# Designing a minibinder for a tetratricopeptide repeat protein

An aspartate stands beside a patch of leucines on the target, a tetratricopeptide repeat protein from Nonomuraea wenchangensis, placing a negative charge at the rim of a nonpolar surface. Every structure and effect described here is computed by prediction, and none is measured.

Target sequence: MRAYREALRRCPDDRAALSLLGLQLIETGRAAEAVSLLVKVAGGRSRDADLLLVLGTAQLATEPERGRRTLARFLAVAPAGHPAVPRIRDLLLHPVPRYRLNVGT

Starting binder, 92 residues: SYPAYRVRRFVELFRFAMRSADGNSEVARALLRDLRERLERFAERLGDQILDDDDDDDDDDDERRRARDNYDVIMARVALLLSRIADFERRR

Predicted starting complex, target first:
Amino acid sequence: MRAYREALRRCPDDRAALSLLGLQLIETGRAAEAVSLLVKVAGGRSRDADLLLVLGTAQLATEPERGRRTLARFLAVAPAGHPAVPRIRDLLLHPVPRYRLNVGT
Amino acid sequence: SYPAYRVRRFVELFRFAMRSADGNSEVARALLRDLRERLERFAERLGDQILDDDDDDDDDDDERRRARDNYDVIMARVALLLSRIADFERRR
Repeated sequence: MRAYREALRRCPDDRAALSLLGLQLIETGRAAEAVSLLVKVAGGRSRDADLLLVLGTAQLATEPERGRRTLARFLAVAPAGHPAVPRIRDLLLHPVPRYRLNVGT
Repeated sequence: SYPAYRVRRFVELFRFAMRSADGNSEVARALLRDLRERLERFAERLGDQILDDDDDDDDDDDERRRARDNYDVIMARVALLLSRIADFERRR
């Protein structure tokens, strides 16, 4: 976390550093801080797919419906072949399965 | 099973690979390729376990919603980590 904060001190709009700091905050149970960090840079008009991905992931932990809307915007702007697209597409479009039976616990 | 704990361990392994290897070295690429494969297997197994939980009755739409929200959080975190691995692999 220290290295990402130093990178942001030098360049506050460093998108790679913002993305990695956001991931760190999410993984340490600080998703609301990740939202606060990212919402001003990747708000409702952003077209930066990686920032939308981090913001939407953090929002899923705090406000699930808003997180899903942000991730839908990620899909709308992500380039073809973006590695997160298949999993995010499944997340947003996958219905709750009722037909899979007999998987052991 | 502790899916959120397992994702946290994957993130720690990612950070270890980034610190322990010399950036774009062949060692770092091999570690991250292995991590990517582990993440994809983890996501597939988790989807099979969560989506096939048929204690569903009931009813309670709140409980199903809460389980789906937990699954969504974990899967989004996996997708995000996969994106970070790909970014590292593309560095020059």

The binder's third helix makes most of the starting contacts. Its Leu80 rests against target Leu23, Leu53, Val54 and Thr57, while its Arg84 pairs with that aspartate, Asp50. Each variant changes the current lead, initially this starting binder, and is compared with it.

## 1. Ala43Gly and Leu80Phe

This variant is predicted to bind about as well as the start, which remains the lead. Binder position 43 loses target Arg87, and Phe80 keeps none of the leucine's contacts. Because the binder adopts a different pose, the tie does not show that phenylalanine fits the original site.

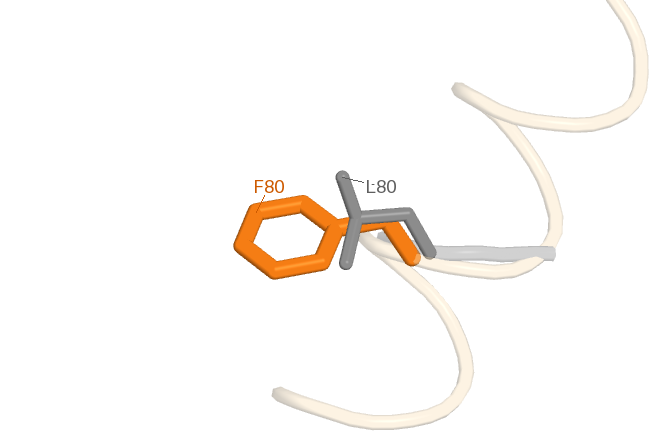
Leu80Phe, with the old binder overlaid on the new pose, follows the scheme of old side chain gray, new orange and target blue, though no target residue is near enough to appear. Each close-up shows one of several predicted models, with close polar atoms joined by dashes; the description keeps to bonds found in a majority of the models.

## 2. Arg65Glu

Arg65Glu is expected to reduce affinity greatly and is dropped. The arginine only grazes target Glu65, and the variant cannot be placed reliably. Repulsion between the glutamates may contribute, but so faint a contact hardly explains the loss.

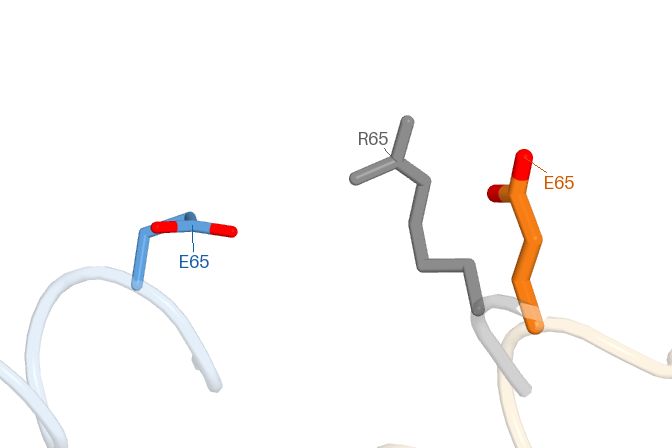
Arg65Glu is overlaid on the earlier pose beside target Glu65.

## 3. Arg84Leu

With Arg84Leu, the binder is predicted to bind far better, and it becomes the current lead. The arginine touched target Leu20, hydrogen-bonded to Ser19 and formed a salt bridge with Asp50. Leucine gives up those polar bonds and nestles against Ala16, Ser19 and Leu20, while binder Phe14 also reaches Leu20. Covering this largely nonpolar surface apparently outweighs the salt bridge.

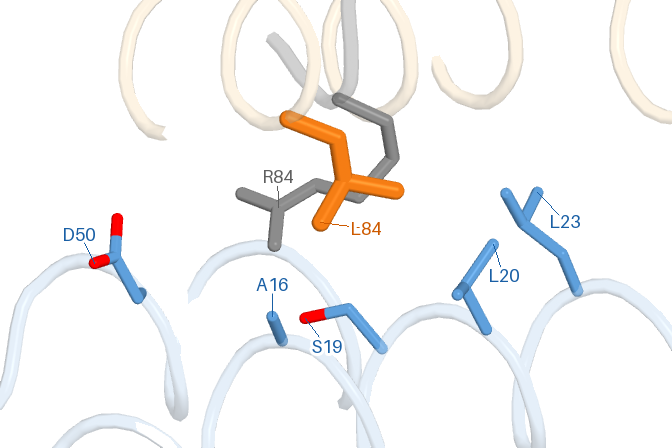
Arg84Leu is shown with target Ala16, Ser19, Leu20, Leu23 and Asp50.

## 4. Glu44Tyr and Arg68Lys

Together these changes are expected to reduce affinity sharply, and neither is kept. Binder position 44 loses its slight contact with target Arg87. Binder Arg68 lay against target Tyr99 and near the target's own Arg68, whereas lysine meets Val96 and Pro97. Escaping a like charge should help, so the contacts leave the loss unexplained.

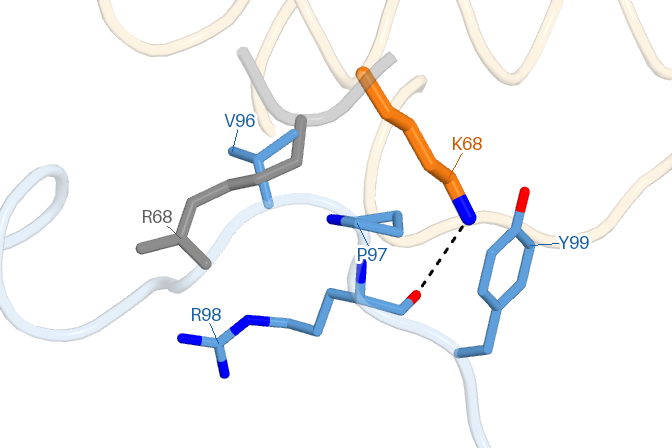
Arg68Lys appears with target Val96, Pro97, Arg98 and Tyr99, the old binder overlaid on the new pose.

## 5. Phe14Ile and Ala79Phe

The variant is predicted to bind much worse and is discarded. In the lead, binder Phe14 covers target Leu20 and binder Ala79 fits against target Ala84 and Ile88; the variant has no dependable pose. Shrinking the first side chain could leave a gap, and enlarging the second could cause crowding.

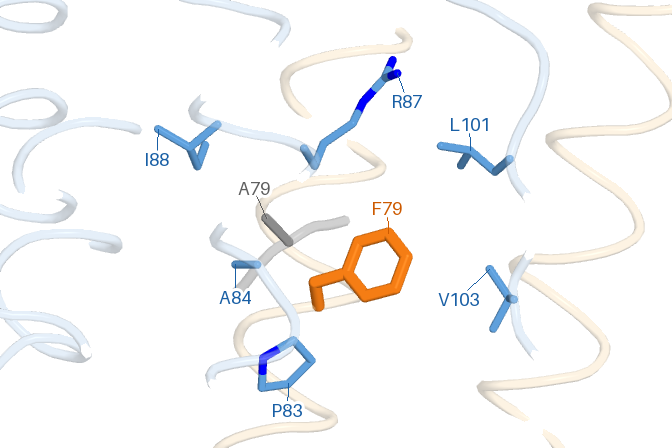
Ala79Phe is shown among target Pro83, Ala84, Arg87 and Ile88.

## 6. Arg64Lys

Predicted affinity is essentially unchanged by Arg64Lys, so the lead stands. Arginine just brushes target Tyr99, and lysine has no lasting partner. The change preserves the charge and gives up little.

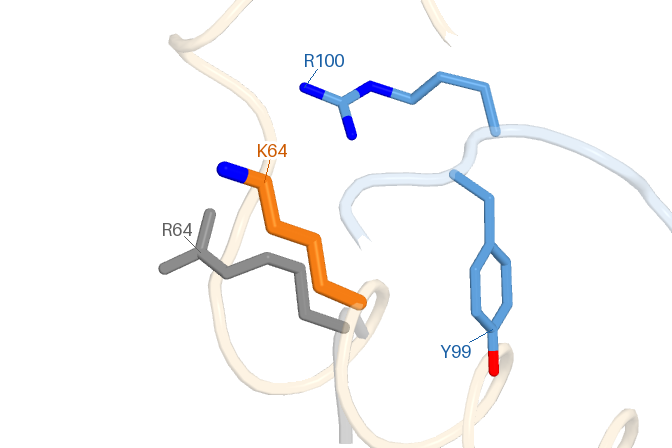
Arg64Lys is shown near target Tyr99 and Arg100.

## 7. Asp72Thr

Asp72Thr is expected to reduce affinity and is not retained. Aspartate touches target Leu60 and Leu91 and forms a salt bridge with target Arg68. Neutral threonine keeps only Leu60, and the pose shifts, separating binder Glu40 from target Arg87. The acid probably helps hold the helix in position.

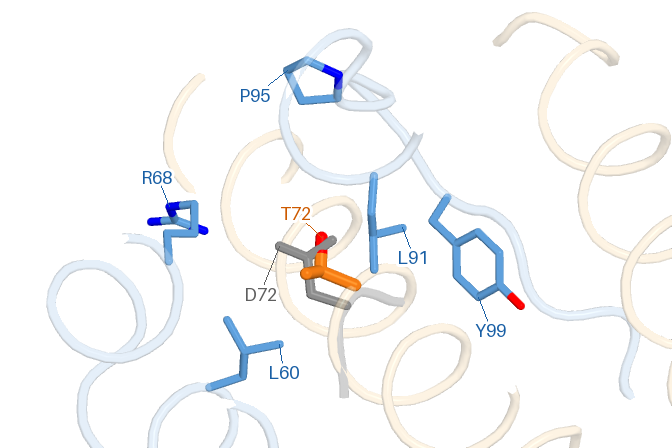
Asp72Thr is shown with target Leu60, Arg68 and Leu91.

## 8. Leu80Ile

The isoleucine variant is predicted to bind about equally well, and leucine stays. Both touch target Leu23, Leu53 and Val54, with isoleucine trading Ser19 for Thr57. This patch seems to accept either shape of hydrocarbon side chain.

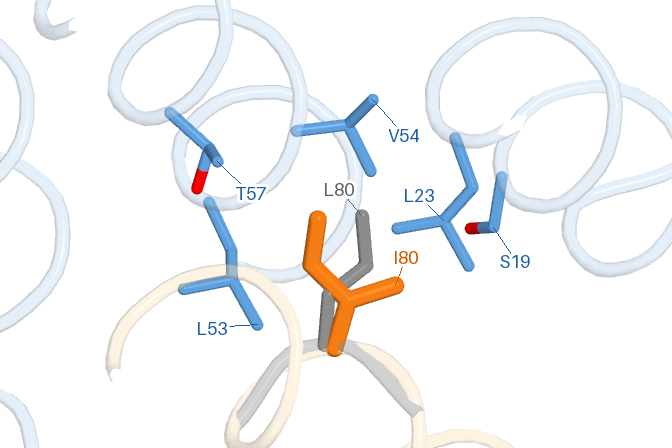
Leu80Ile is shown with target Ser19, Leu23, Leu53, Val54 and Thr57.

## 9. Leu80Asp

Leu80Asp is expected to reduce affinity severely and is set aside. No reliable pose emerges. In the leucine's place, a carboxylate would face target Leu23, Leu53 and Val54, probably shedding water without gaining a compensating partner.

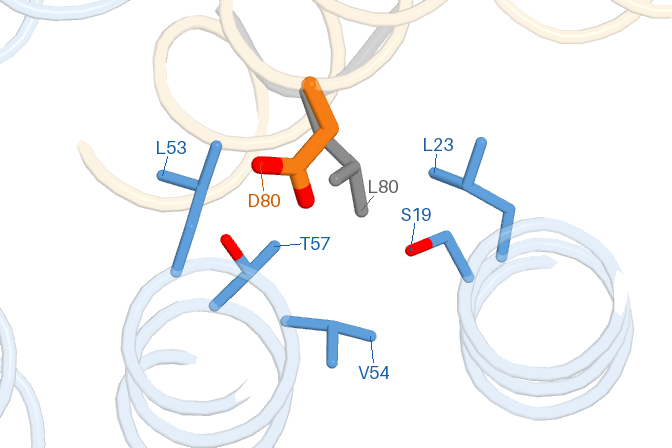
Leu80Asp is overlaid on the earlier pose among target Ser19, Leu23, Leu53, Val54 and Thr57.

## 10. Arg15Lys

Arg15Lys leaves predicted affinity about level and is not adopted. Arginine donates a hydrogen bond to the backbone of target Leu20, while lysine touches Ala3 instead. That bond appears dispensable.

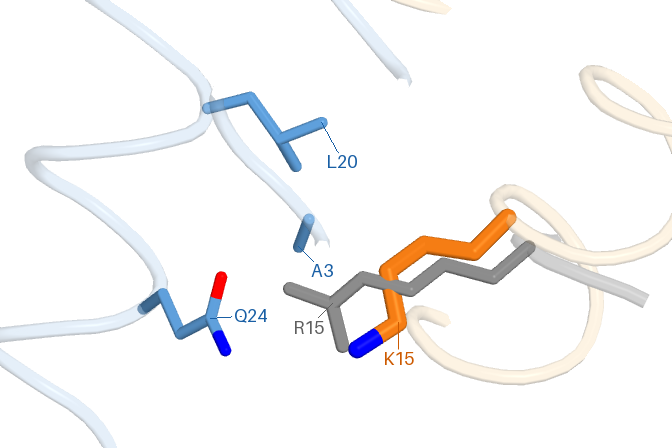
Arg15Lys is shown with target Ala3, Leu20 and Gln24.

## 11. Ala67Ile and Leu84Ala

This pair is predicted to bind far worse, leaving the lead in place. The variant's pose is uncertain. Binder Ala67 scarcely reaches target Tyr99, whereas Leu84 covers target Ala16, Ser19 and Leu20. Shortening the leucine is the likelier cause, although the changes are not tested separately.

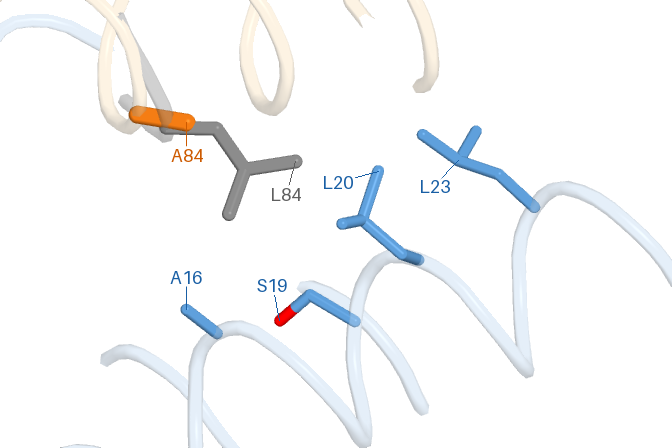
Leu84Ala is overlaid on the earlier pose beside target Ala16, Ser19, Leu20 and Leu23.

## 12. Glu40Asp and Ala76Ile

These changes are expected to reduce affinity greatly and are both dropped. The shorter acid at binder position 40 loses its salt bridge to target Arg87. Ile76 meets target Leu53 and Ile88 instead of the alanine's partner, Thr57, and the pose shifts. Lost reach, added bulk or both could be responsible.

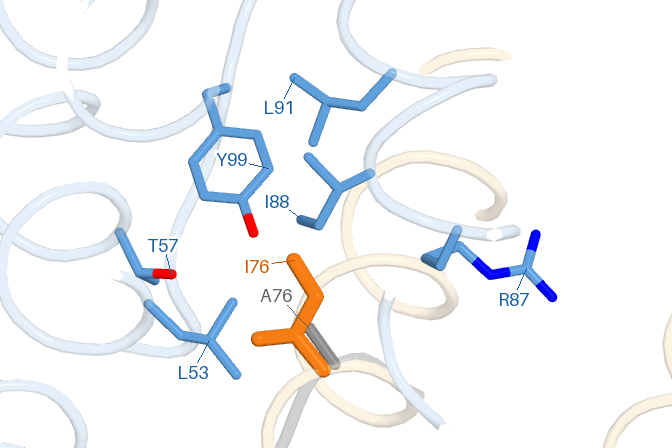
Ala76Ile appears with target Leu53, Thr57 and Ile88, the old binder overlaid on the new pose.

## 13. Phe14Leu and Leu84Tyr

Much worse binding is predicted for this variant, which is not kept. Binder Leu14 loses the phenylalanine's contact with target Leu20. Tyr84 hydrogen-bonds to the backbone of target Ser19 and touches Leu20 and Leu23, but no longer Ala16. The ring may fit less well than leucine, though the change at 14 could equally account for the loss.

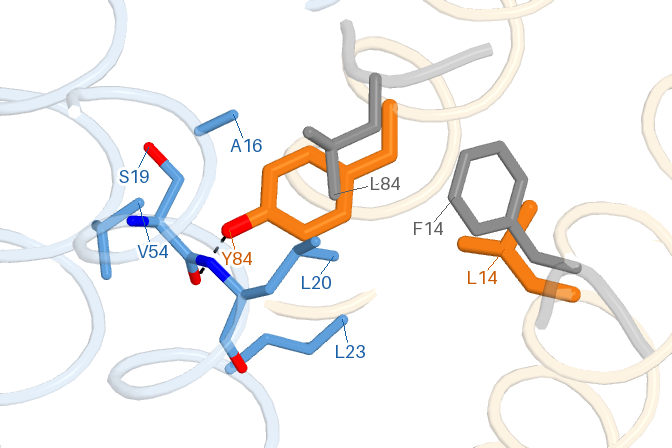
Leu84Tyr and Phe14Leu are shown with target Ala16, Ser19, Leu20, Leu23 and Val54.

## 14. Asp55Ser and Arg77Trp

The combination is expected to reduce affinity substantially, so the lead is unchanged. Binder loop position 55 has no stable target contact in either form. Arg77 touches target Leu23 and pairs with Glu27; tryptophan spreads over these, Ile26 and Thr57 but cannot form the salt bridge. The pose shifts and binder Glu40 and Ala43 lose target Arg87, suggesting that wider local contact can cost contacts elsewhere.

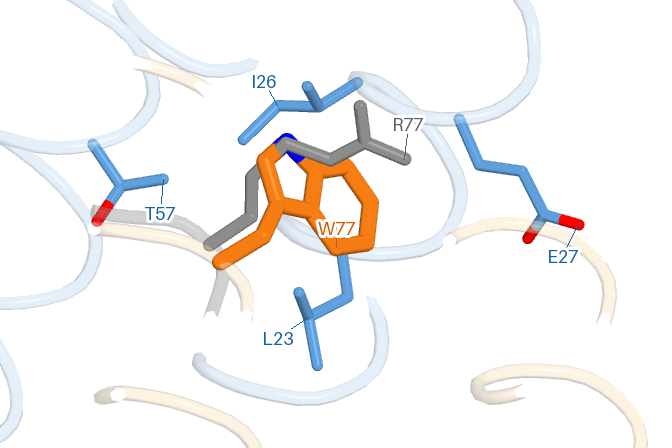
Arg77Trp is shown with target Leu23, Ile26, Glu27 and Thr57.

## 15. Glu44Asp and Ser83Tyr

These changes are expected to enhance affinity, and both pass into the new lead. Binder Asp44 forms a salt bridge with target Arg87, which the glutamate only skimmed. Tyr83 replaces a serine that scarcely met the target, lying against Asp50, Leu53 and His82 and hydrogen-bonding to Asp50. A ring with a hydroxyl plausibly suits this mixed surface, but either change could supply the gain.

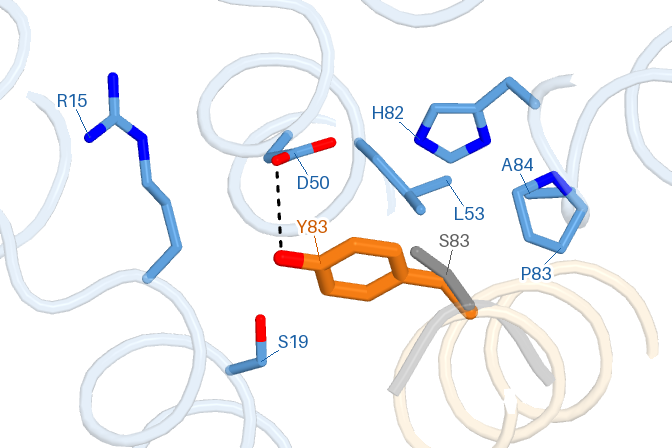
Ser83Tyr is shown with target Asp50, Leu53, His82 and Pro83.

## 16. Arg64Lys and Asp87Asn

The variant is predicted to bind much like the current lead, which stays. Binder position 64 exchanges target Arg98 for Tyr99, and position 87 remains at the fringe of target Ala16. Both changes are conservative and peripheral, which may explain the tolerance.

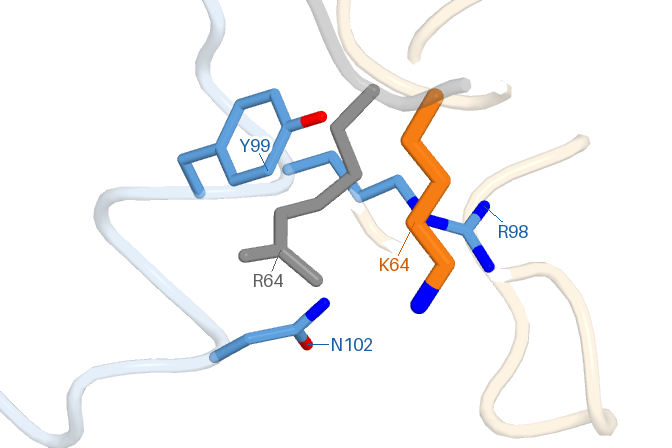
Arg64Lys is shown with target Arg98, Tyr99 and Asn102.

## 17. Asp52Ser and Asp87Pro

No appreciable change in affinity is expected, and neither change is carried forward. Binder positions 52 and 87 lose their faint contacts with target Arg100 and Ala16, respectively. The pose shifts and binder Met18 leaves target Leu20, apparently at little net cost.

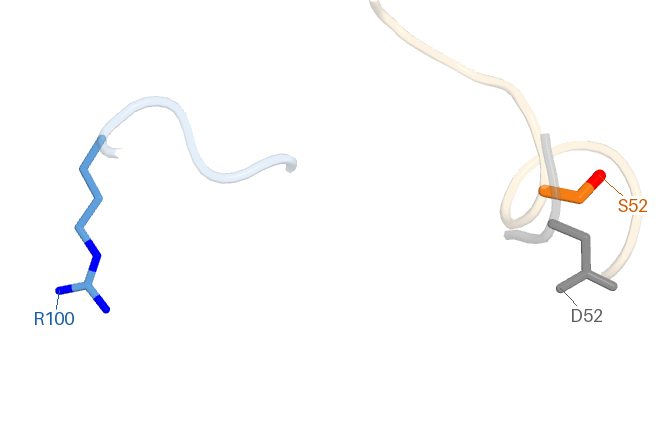
Asp52Ser is shown near target Arg100.

## 18. Ala76Thr

With Ala76Thr, the binder is predicted to bind worse, and alanine stays. Threonine keeps target Thr57 and adds Leu60, Leu71 and Ile88, but the pose shifts and binder Arg8, Met18 and Val73 lose contacts. Taken with the isoleucine variant, this suggests that a branched side chain here pushes the helix out of position.

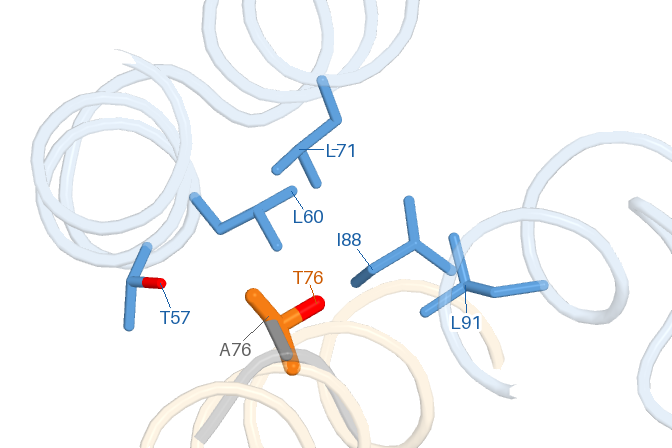
Ala76Thr is shown with target Thr57, Leu60, Leu71, Ile88 and Leu91.

## The final design

Variant 15 is the best overall, carrying Glu44Asp, Ser83Tyr and Arg84Leu. It is predicted to bind far better than the start, with a confidently modelled interface.

Final sequence: SYPAYRVRRFVELFRFAMRSADGNSEVARALLRDLRERLERFADRLGDQILDDDDDDDDDDDERRRARDNYDVIMARVALLLYLIADFERRR

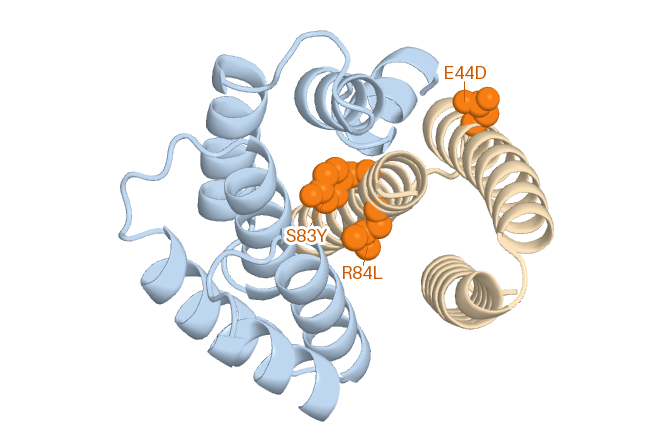
The final complex shows the target in pale blue, the binder in pale orange and the changed side chains as orange spheres.

## What this target wants from a binder

The predictions favor a hydrophobic core on the binder's third helix: leucine at 84 against target Ala16, Ser19 and Leu20, and leucine or isoleucine at 80 against target Leu23, Leu53 and Val54. Binder position 76, facing target Thr57, does best as alanine. Keeping binder Ala79 and Phe14 also seems prudent, although both are changed only in pairs.

Around this core, the predictions favor an acid at binder position 72 for target Arg68. Evidence from paired changes also supports binder Glu40 and Asp44 for target Arg87, Tyr83 for target Asp50, and Arg77 near target Leu23 and Glu27. Binder positions 15, 52, 64 and 87 tolerate the changes tried.

The modelled results argue against charge at binder positions 80 and 84, glutamate at 65, and added bulk at 76, where extra contacts come with a displaced pose.